Client: The target is a MarR family winged helix-turn-helix transcriptional regulator from Pseudomonas, possibly one domain of it. Its sequence: MLDLNQTASQREVMESFFFGYQAFTAKADDMLARRGLSRVHQRILFFIARDPGLSNKALLEVLNVSKQALNIPLRQLLEMQLVVVETDASDKRKRRLSLTRGGAALEQTLRREQMRLVQTALASVGPQAAEGWLAFNQALSGRYTVAKGRQDS
The starting minibinder has 90 residues: MSEEEIKEIKQELIKKINILMVKSDNEYLDYLDEAKSEKRELRALAAGNGELEELVEKLVAEMNKEIKKVEKKFVKKMSKYQKVVKKLKQ

Backbone model:
């Protein structure tokens, strides 16, 4: 029974986030490291894949990082030809980001490997635990993407 | 050949190498998935008989040795691709 008034339970909660995330990222980190890339590069690839044509401003907002923290990793992805910048057809001063074929393939492969881990964990603990995990993290972050299961105020 | 033409060729080479590296990633990941499935099936077939289970675990140990050899070859191949990409970026 989890009692958050107990120091040991508080540490257990913190450790579960730490080790869970460490496991979730371990193999993807290896794939990225072989290319001289890191987790920030994967996050950039992910959000551009989710929303092709994303502006630099929109990317900064979703990543919640400074412009300086984004500039170097984004330049590295451009130099590696994983991301491309195109001018907006209606406003040539606007720059839009999209993945190259190689960038999209890399993003998909990273995501596939992480989902392989998730599937193994689900086989171990069952789908109710997965739904609880999702609901908990949505409540924690305030970000809701699941329309089904909306809760009352 | 102009400096701009050379730069464009380098960019195309990097794009192609990225595709080759992803193909290699997927081939390796598919190999690992298949090996995991084969080990699971072998264990399932032997389940319930201690002598057969022991025989299967010896076979699985040999399979794991081969998997490590494949991993080493994969890492070397990826390192070679990365080195070429690094030179093309200079």
């Amino acid at each position: 029974m989890l009692d958050l008034n107990q120091t040991a339970s508080q540490r257990e909660v913190m450790e579960s986030f730490f080790f869970g995330y460490q496991a979730f990222t371990a193999k993807a980190d290896d794939m990225l490291a072989r290319r001289g890339l890191s987790r920030v590069h994967q996050r950039i690839l992910f959000f551009i894949a989710r929303d092709p044509g994303l502006s630099n401003k929109a990317l900064l907002e979703v990543l919640n990082v400074s412009k300086q923290a984004l500039n170097i990793p984004l330049r590295q992805l451009l130099e590696m030809q994983l991301v491309v910048v195109e001018t907006d057809a209606s406003d040539k001063r606007k720059r839009r980001l999209s993945l190259t074929r190689g960038g999209a393939a890399l993003e998909q492969t990273l995501r596939r490997e992480q989902m392989r881990l998730v599937q193994t964990a689900l086989a171990s603990v069952g789908p109710q635990a997965a739904e609880g995990w999702l609901a908990f993290n949505q409540a924690l972050s305030g970000r809701y993407t699941v329309a089904k299961g909306r809760q009352d105020s | 050949m102009s400096e701009e033409e050379i730069k464009e060729i380098k960019q195309e080479l990097i794009k192609k190498i990225n595709i080759l590296m992803v193909k290699s990633d997927n081939e390796y990941l598919d190999y690992l998935d298949e090996a995991k499935s084969e080990k699971r099936e072998l264990r399932a077939l032997a389940a319930g008989n201690g002598e057969l289970e022991e025989l299967v675990e010896k076979l699985v140990a040999e399979m794991n040795k081969e998997i490590k050899k494949v991993e080493k070859k994969f890492v070397k191949k990826m390192s070679k691709y990365q080195k070429v990409v690094k030179k093309l970026k200079q």
What is the target, and where does the binder sit?

Consultant: MarR proteins are DNA-binding regulators of gene expression. The site here is mostly helical and rich in positive charge: K27, R34, R35, R101, R112 and R116 on the target, with acidic D30, E79 and E113 among them. M31, M80, A105 and L106 offer greasier surface, and a loop supplies Q81 and L82. The binder covers it mainly with helix 1, where D25, D30 and D33 pair with R35, R112 and R116. Helix 2 adds a few contacts near R34, R35 and M80. What each sequence change does is inferred from how a structure prediction model rates the interface; the structures are computed too, and nothing has been measured.

Client: Start with K15E. What does that residue do?

Consultant: K15 is in the binder's helix 1, resting against the target's Q81. Predicted affinity rises sharply with this substitution, so the mutant becomes the template. E15 makes only light contact with Q81, T100 and R101, while the neighboring I19 now also reaches G102. A likely reason is charge: an acid suits a spot near R101 better than a lysine does.

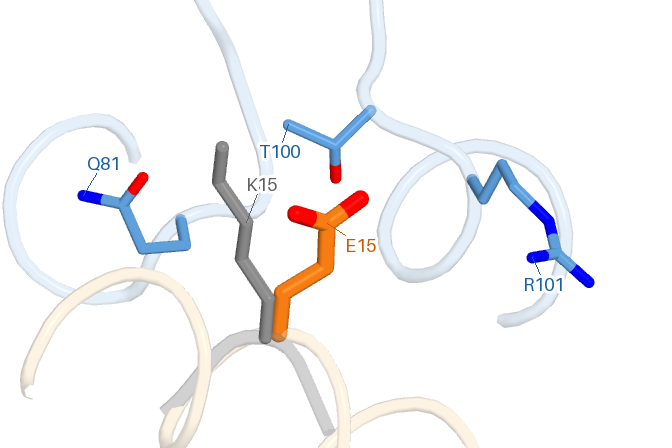
Close-up of K15E, with the old side chain gray, the new one orange, and target residues Q81, T100 and R101 blue. Throughout, dashed lines are the polar contacts of just the one model drawn; only those that persist from model to model count as bonds in the text.

Client: Next, E15A+D25R+K89Q on that template?

Consultant: E15 has its light contacts with Q81, T100 and R101. D25, also in helix 1, touches M31 and forms a salt bridge with R35, and K89 in helix 2 lies against E79 and M80. The triple mutant is predicted to diminish binding severely, and the template stays. The model no longer settles on a way for the binder to dock, so there are no new contacts to read. D25R probably hurts, since it sets arginine against arginine at R35, but the three changes can't be separated.

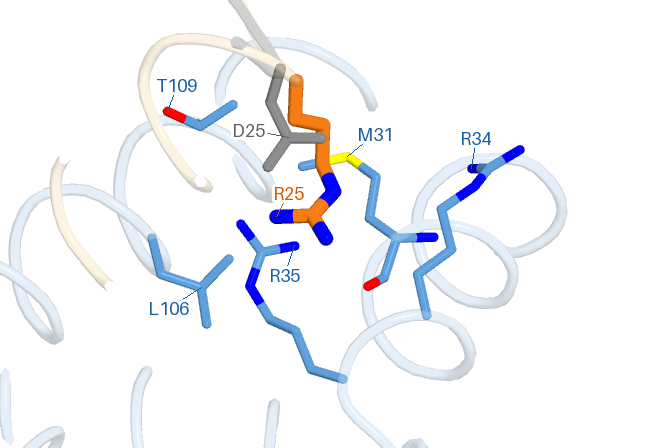
D25R laid onto the earlier design's pose, near target residues M31, R34, R35, L106 and T109.

Client: And M21L+D25S+V75A?

Consultant: M21 rests on R35, and D25 holds its salt bridge to that same arginine. V75, in helix 2, has no steady contact with the target. Here too predicted affinity falls a long way, and the template is unchanged. Again the docked arrangement becomes uncertain. Serine can't replace the charge that D25 offers R35, which may contribute, though no single substitution can be blamed.

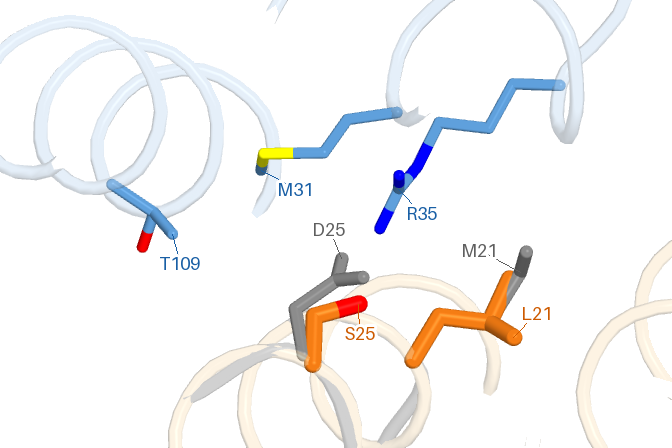
D25S and M21L laid onto the earlier design's pose, near target residues M31, R35 and T109.

Client: What about Q11K+I14L+L29Y?

Consultant: All three are in helix 1. Q11 touches Q81, I14 covers M80 and Q81, and L29 sits against M31 and E113, with its backbone hydrogen-bonded to R116. This mutant is predicted to boost binding clearly, and it becomes the new template. K11 and L14 both stay on Q81, while Y29 keeps M31 and E113, adds K27 and hydrogen-bonds to R34. Tyrosine's larger, polar-tipped ring plausibly helps, but the gain belongs to the trio.

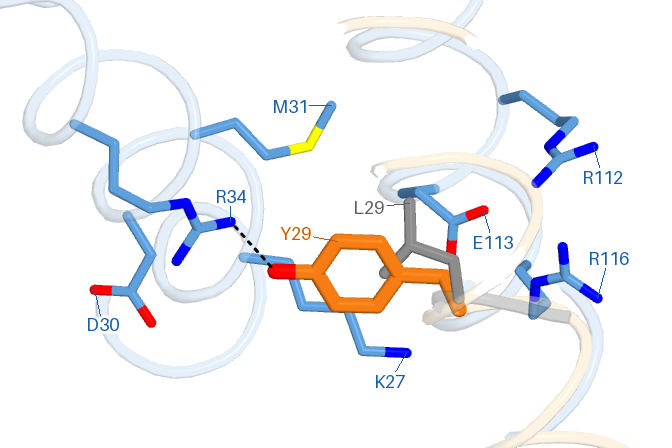
Close-up of L29Y with target residues K27, D30, M31, R34, R112, E113 and R116.

Client: Now V22S alone?

Consultant: V22 is in the middle of helix 1, against A105 and L106. Predicted affinity holds about level, so the template keeps its valine. S22 still touches A105, and its side chain hydrogen-bonds to the backbone of L106. That new bond may offset the lost greasy contact.

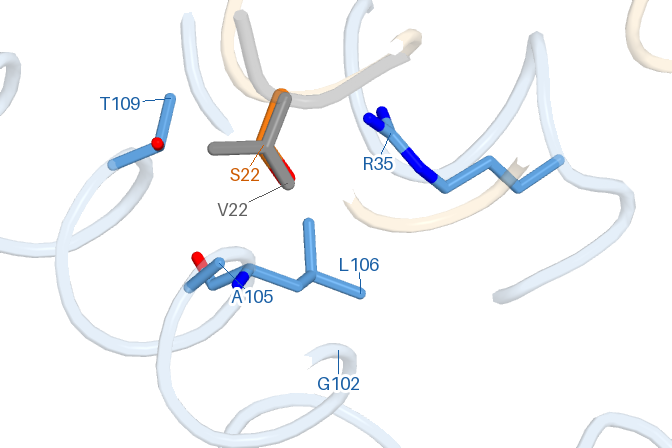
Close-up of V22S with target residues R35, G102, A105, L106 and T109.

Client: I19L+D30W+K89H?

Consultant: I19 lies on R101 and G102. D30 forms salt bridges with R112 and R116, despite having the like-charged E113 close by, and K89 covers E79 and M80. The combination is predicted to diminish binding drastically; the template remains. No dependable docking emerges for the mutant. Losing D30's negative charge between two arginines is a reasonable suspect, but the trial doesn't isolate it.

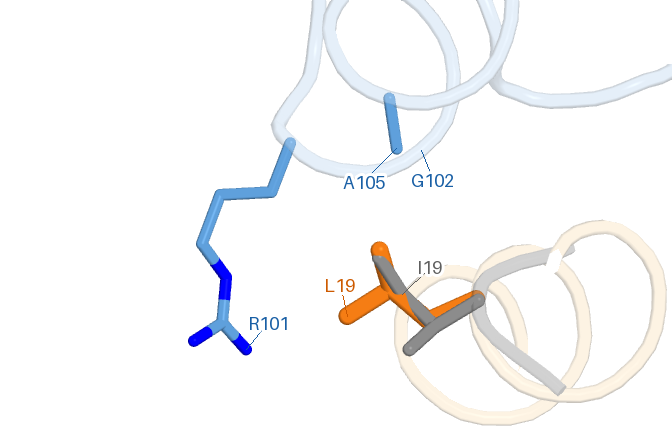
Close-up of I19L with target residues R101, G102 and A105.

Client: Then K11Y+F74Q+Q82H?

Consultant: K11 touches Q81. In helix 2, F74 lies on R34, and Q82 contacts R35 while its side chain hydrogen-bonds to that residue's backbone. Predicted affinity falls, though the binder still docks, and the template carries on as before. Y11 and H82 keep their neighbors, but H82 loses the hydrogen bond, Q74 has no steady contact, and Y29 loses its bond to R34. The thinner grip on R34 and R35 may explain the drop, with the blame shared.

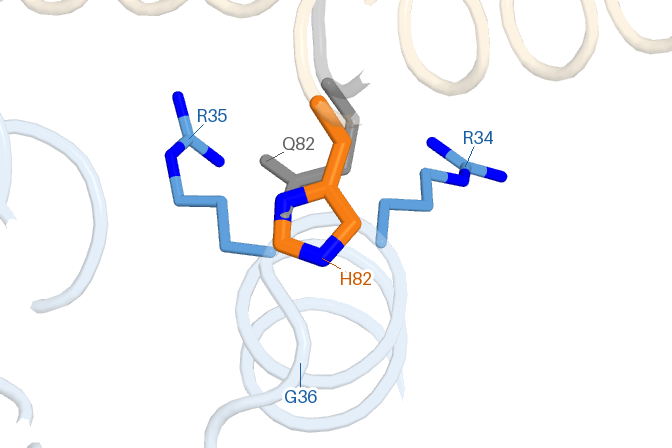
Close-up of Q82H with target residues R34, R35 and G36.

Client: Try I19V+F74Q+K89A.

Consultant: I19 covers R101 and G102, F74 sits on R34, and K89 rests against E79 and M80. The mutant is predicted to bind less well than the template, which is retained. V19 keeps R101 but not G102, Q74 only grazes R34, and Y29 again loses its hydrogen bond there. A89 still meets E79 and M80. Both trimmed side chains give up contact, so either could matter.

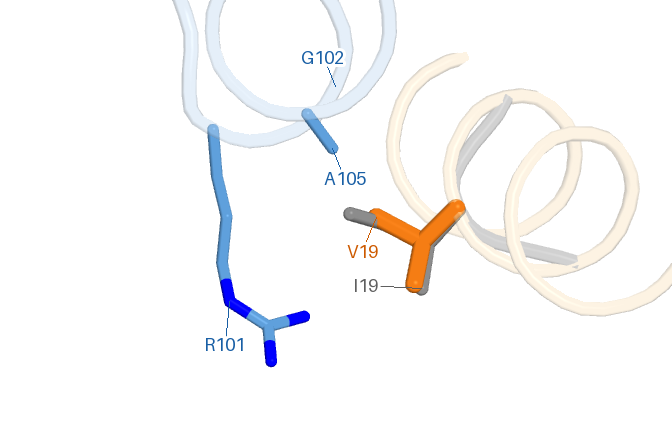
Close-up of I19V with target residues R101, G102 and A105.

Client: E15D+V22S+K89M?

Consultant: In the current template, E15 hydrogen-bonds to T100 and to the backbone of R101 and G102. V22 touches A105 and L106, and K89 lies on E79 and M80. Predicted affinity rises plainly, and this mutant takes over as the template. D15 keeps its bonds to T100 and the G102 backbone and gains a salt bridge with R101. S22 hydrogen-bonds to the L106 backbone, and M89 stays on E79 and M80. As V22S alone changed little, the gain more likely comes from E15D, K89M or the combination.

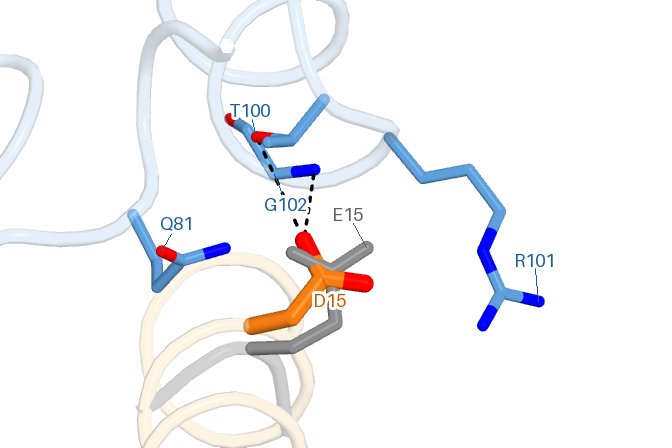
Close-up of E15D with target residues Q81, T100, R101 and G102.

Client: With serine now at 22, what about S22W?

Consultant: S22 touches A105 and hydrogen-bonds to the backbone of L106. Predicted affinity collapses, and the template keeps S22. The model can't place this mutant with any confidence. As the only change, tryptophan is responsible, and its bulk is probably too much for the space beside A105.

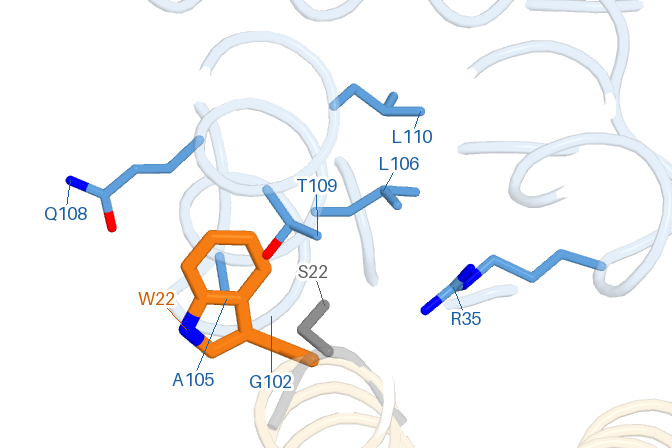
S22W laid onto the earlier design's pose, near target residues R35, G102, A105, L106, Q108, T109 and L110.

Client: D25N+M78F+Q82I?

Consultant: D25 contacts M31 and T109 and pairs with R35. From helix 2, M78 touches R34, and Q82 hydrogen-bonds to the R35 backbone. Binding is predicted to weaken greatly, so the template stands. The docking becomes unreliable once more. Asparagine is close to aspartate in size but has no charge for R35, and isoleucine can't make Q82's hydrogen bond; either loss could contribute.

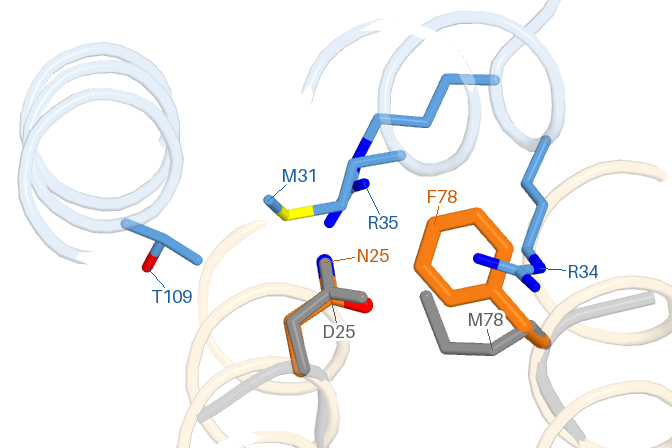
D25N and M78F laid onto the earlier design's pose, near target residues M31, R34, R35 and T109.

Client: L14T+N26T+V85Y?

Consultant: L14 lies on Q81. N26 is busier: it contacts T109 and R112, hydrogen-bonds to T109, and makes a backbone hydrogen bond to R112. V85, in helix 2, just reaches M80. The mutant is predicted to bind far more weakly, leaving the template in place. T14 stays on Q81 and Y85 gains contact with M80, but T26 only skims T109, R112 and E113. The lost N26 hydrogen bonds may outweigh what Y85 adds, though the changes came together.

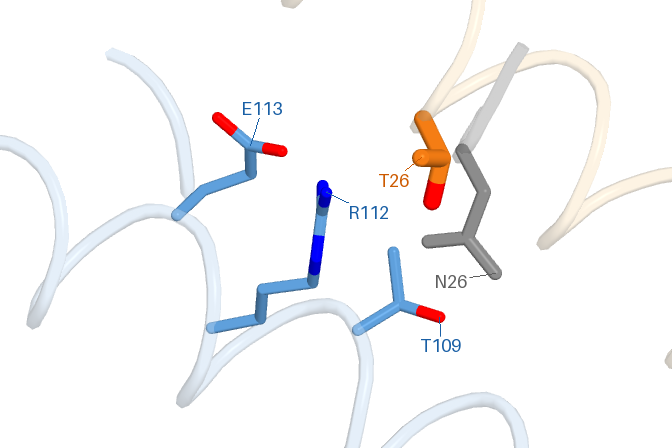
Close-up of N26T with target residues T109, R112 and E113.

Client: N26F+Y29I+D33Q?

Consultant: N26 bonds to T109 and R112. Y29 covers K27, M31 and E113 and hydrogen-bonds to R34, while D33, near the end of helix 1, forms a salt bridge with R116. A steep drop in affinity is predicted, and the template goes forward unaltered. F26 keeps only R112, I29 loses K27 and R34, and Q33 hardly meets R116. Polar and charged partnerships disappear at all three positions, which fits the size of the loss without ranking them.

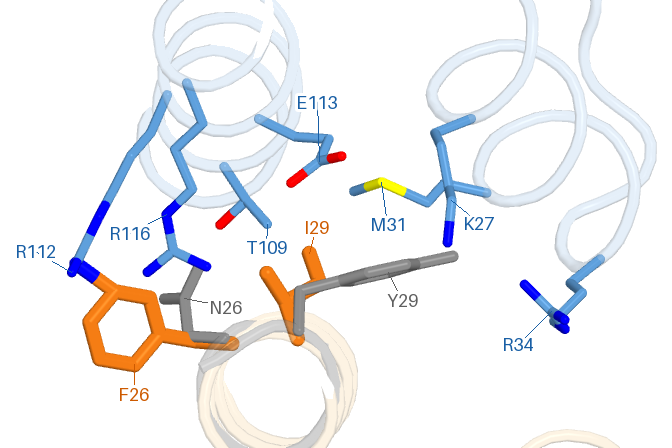
Close-up of Y29I and N26F with target residues K27, M31, R34, T109, R112, E113 and R116.

Client: K11R?

Consultant: K11 touches Q81 near the start of helix 1. The substitution is predicted to leave affinity essentially unchanged, and the template retains lysine. R11 makes the same contact. Nearby, N18 gains a hydrogen bond to the Q81 backbone while D15 loses its salt bridge with R101. Swapping one positive side chain for another seems to matter little here.

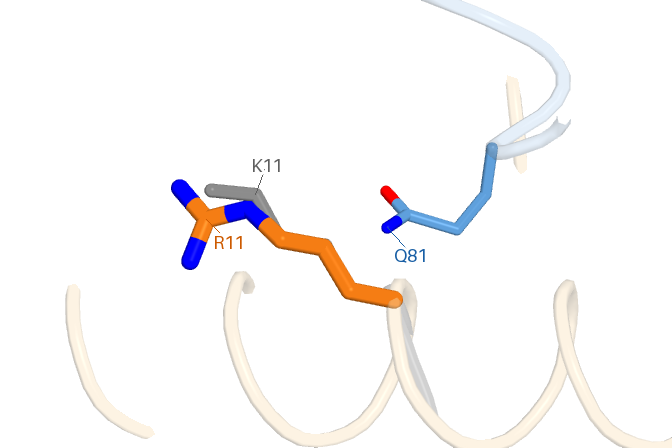
Close-up of K11R with target residue Q81.

Client: S22L?

Consultant: S22 has its contact with A105 and its bond to the L106 backbone. Predicted affinity falls steeply, and S22 stays in the template. No trustworthy docking is found. Valine was tolerated here, so greasiness alone is not the problem; leucine's extra size is the likelier one.

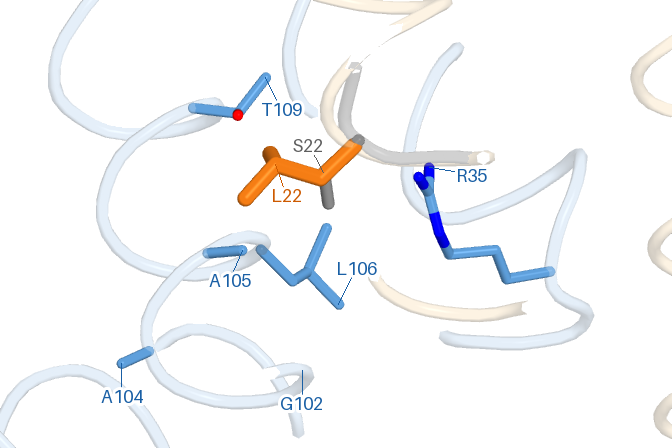
S22L laid onto the earlier design's pose, near target residues R35, G102, A104, A105, L106 and T109.

Client: And L14F+I19W+D33E?

Consultant: L14 rests on Q81, I19 on R101, and D33 pairs with R116. The mutant is predicted to diminish binding, and the template is kept. F14 adds M80, but W19 swaps R101 for A105, and E33 pairs with K27 while only touching R116. D15 also loses its hydrogen bonds to T100 and G102. The larger side chains may disturb that neighborhood, but the trial can't say which one matters.

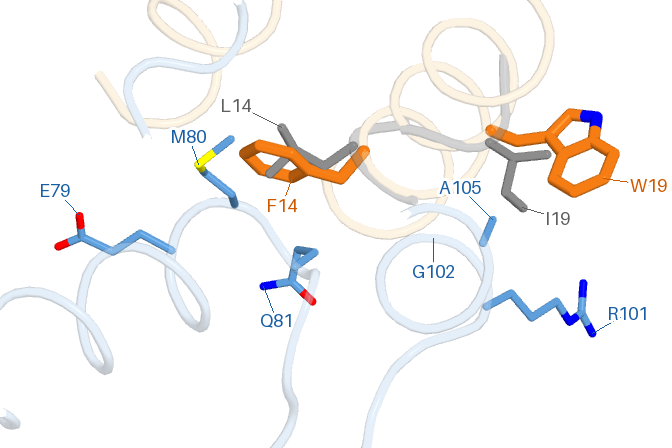
Close-up of L14F and I19W with target residues E79, M80, Q81, R101, G102 and A105.

Client: Which design comes out best overall?

Consultant: The E15D+V22S+K89M mutant, which has been the template ever since it appeared. Relative to the start it carries Q11K, I14L, K15D, V22S, L29Y and K89M, and its predicted affinity is far higher. The final sequence: MSEEEIKEIKKELLDKINILMSKSDNEYYDYLDEAKSEKRELRALAAGNGELEELVEKLVAEMNKEIKKVEKKFVKKMSKYQKVVKKLMQ

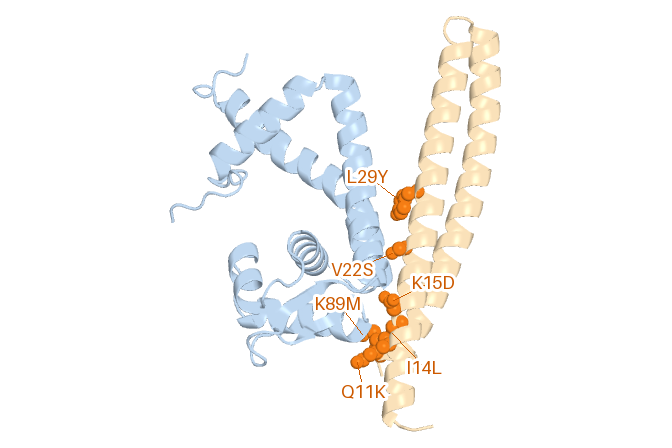
The whole final complex, with the target pale blue, the binder pale orange, and the side chains that differ from the start as orange spheres.

Client: So what does this target want from a binder?

Consultant: The predictions favor a helix that presents acids to the target's arginines. Position 15 has the clearest case: replacing lysine with glutamate helps on its own, and aspartate sits in the best design. Keep D25 for R35, D30 for R112 and R116, and D33 for R116. Every mutant that changes one of them is predicted to do worse, though always alongside other substitutions.

Position 22 needs a small side chain beside A105. Serine and valine serve about equally, while leucine and tryptophan, each tested alone, are predicted to be very damaging.

Other preferences are more tentative. N26 suits T109 and R112, Y29 suits the mixed surface around K27, M31, R34 and E113, and F74 suits R34. I19 is best left alone, since leucine, valine and tryptophan all appear in weaker mutants. Position 11 accepts lysine or arginine.

Avoid bulk at 22, and avoid neutral or positive side chains where an acid faces an arginine.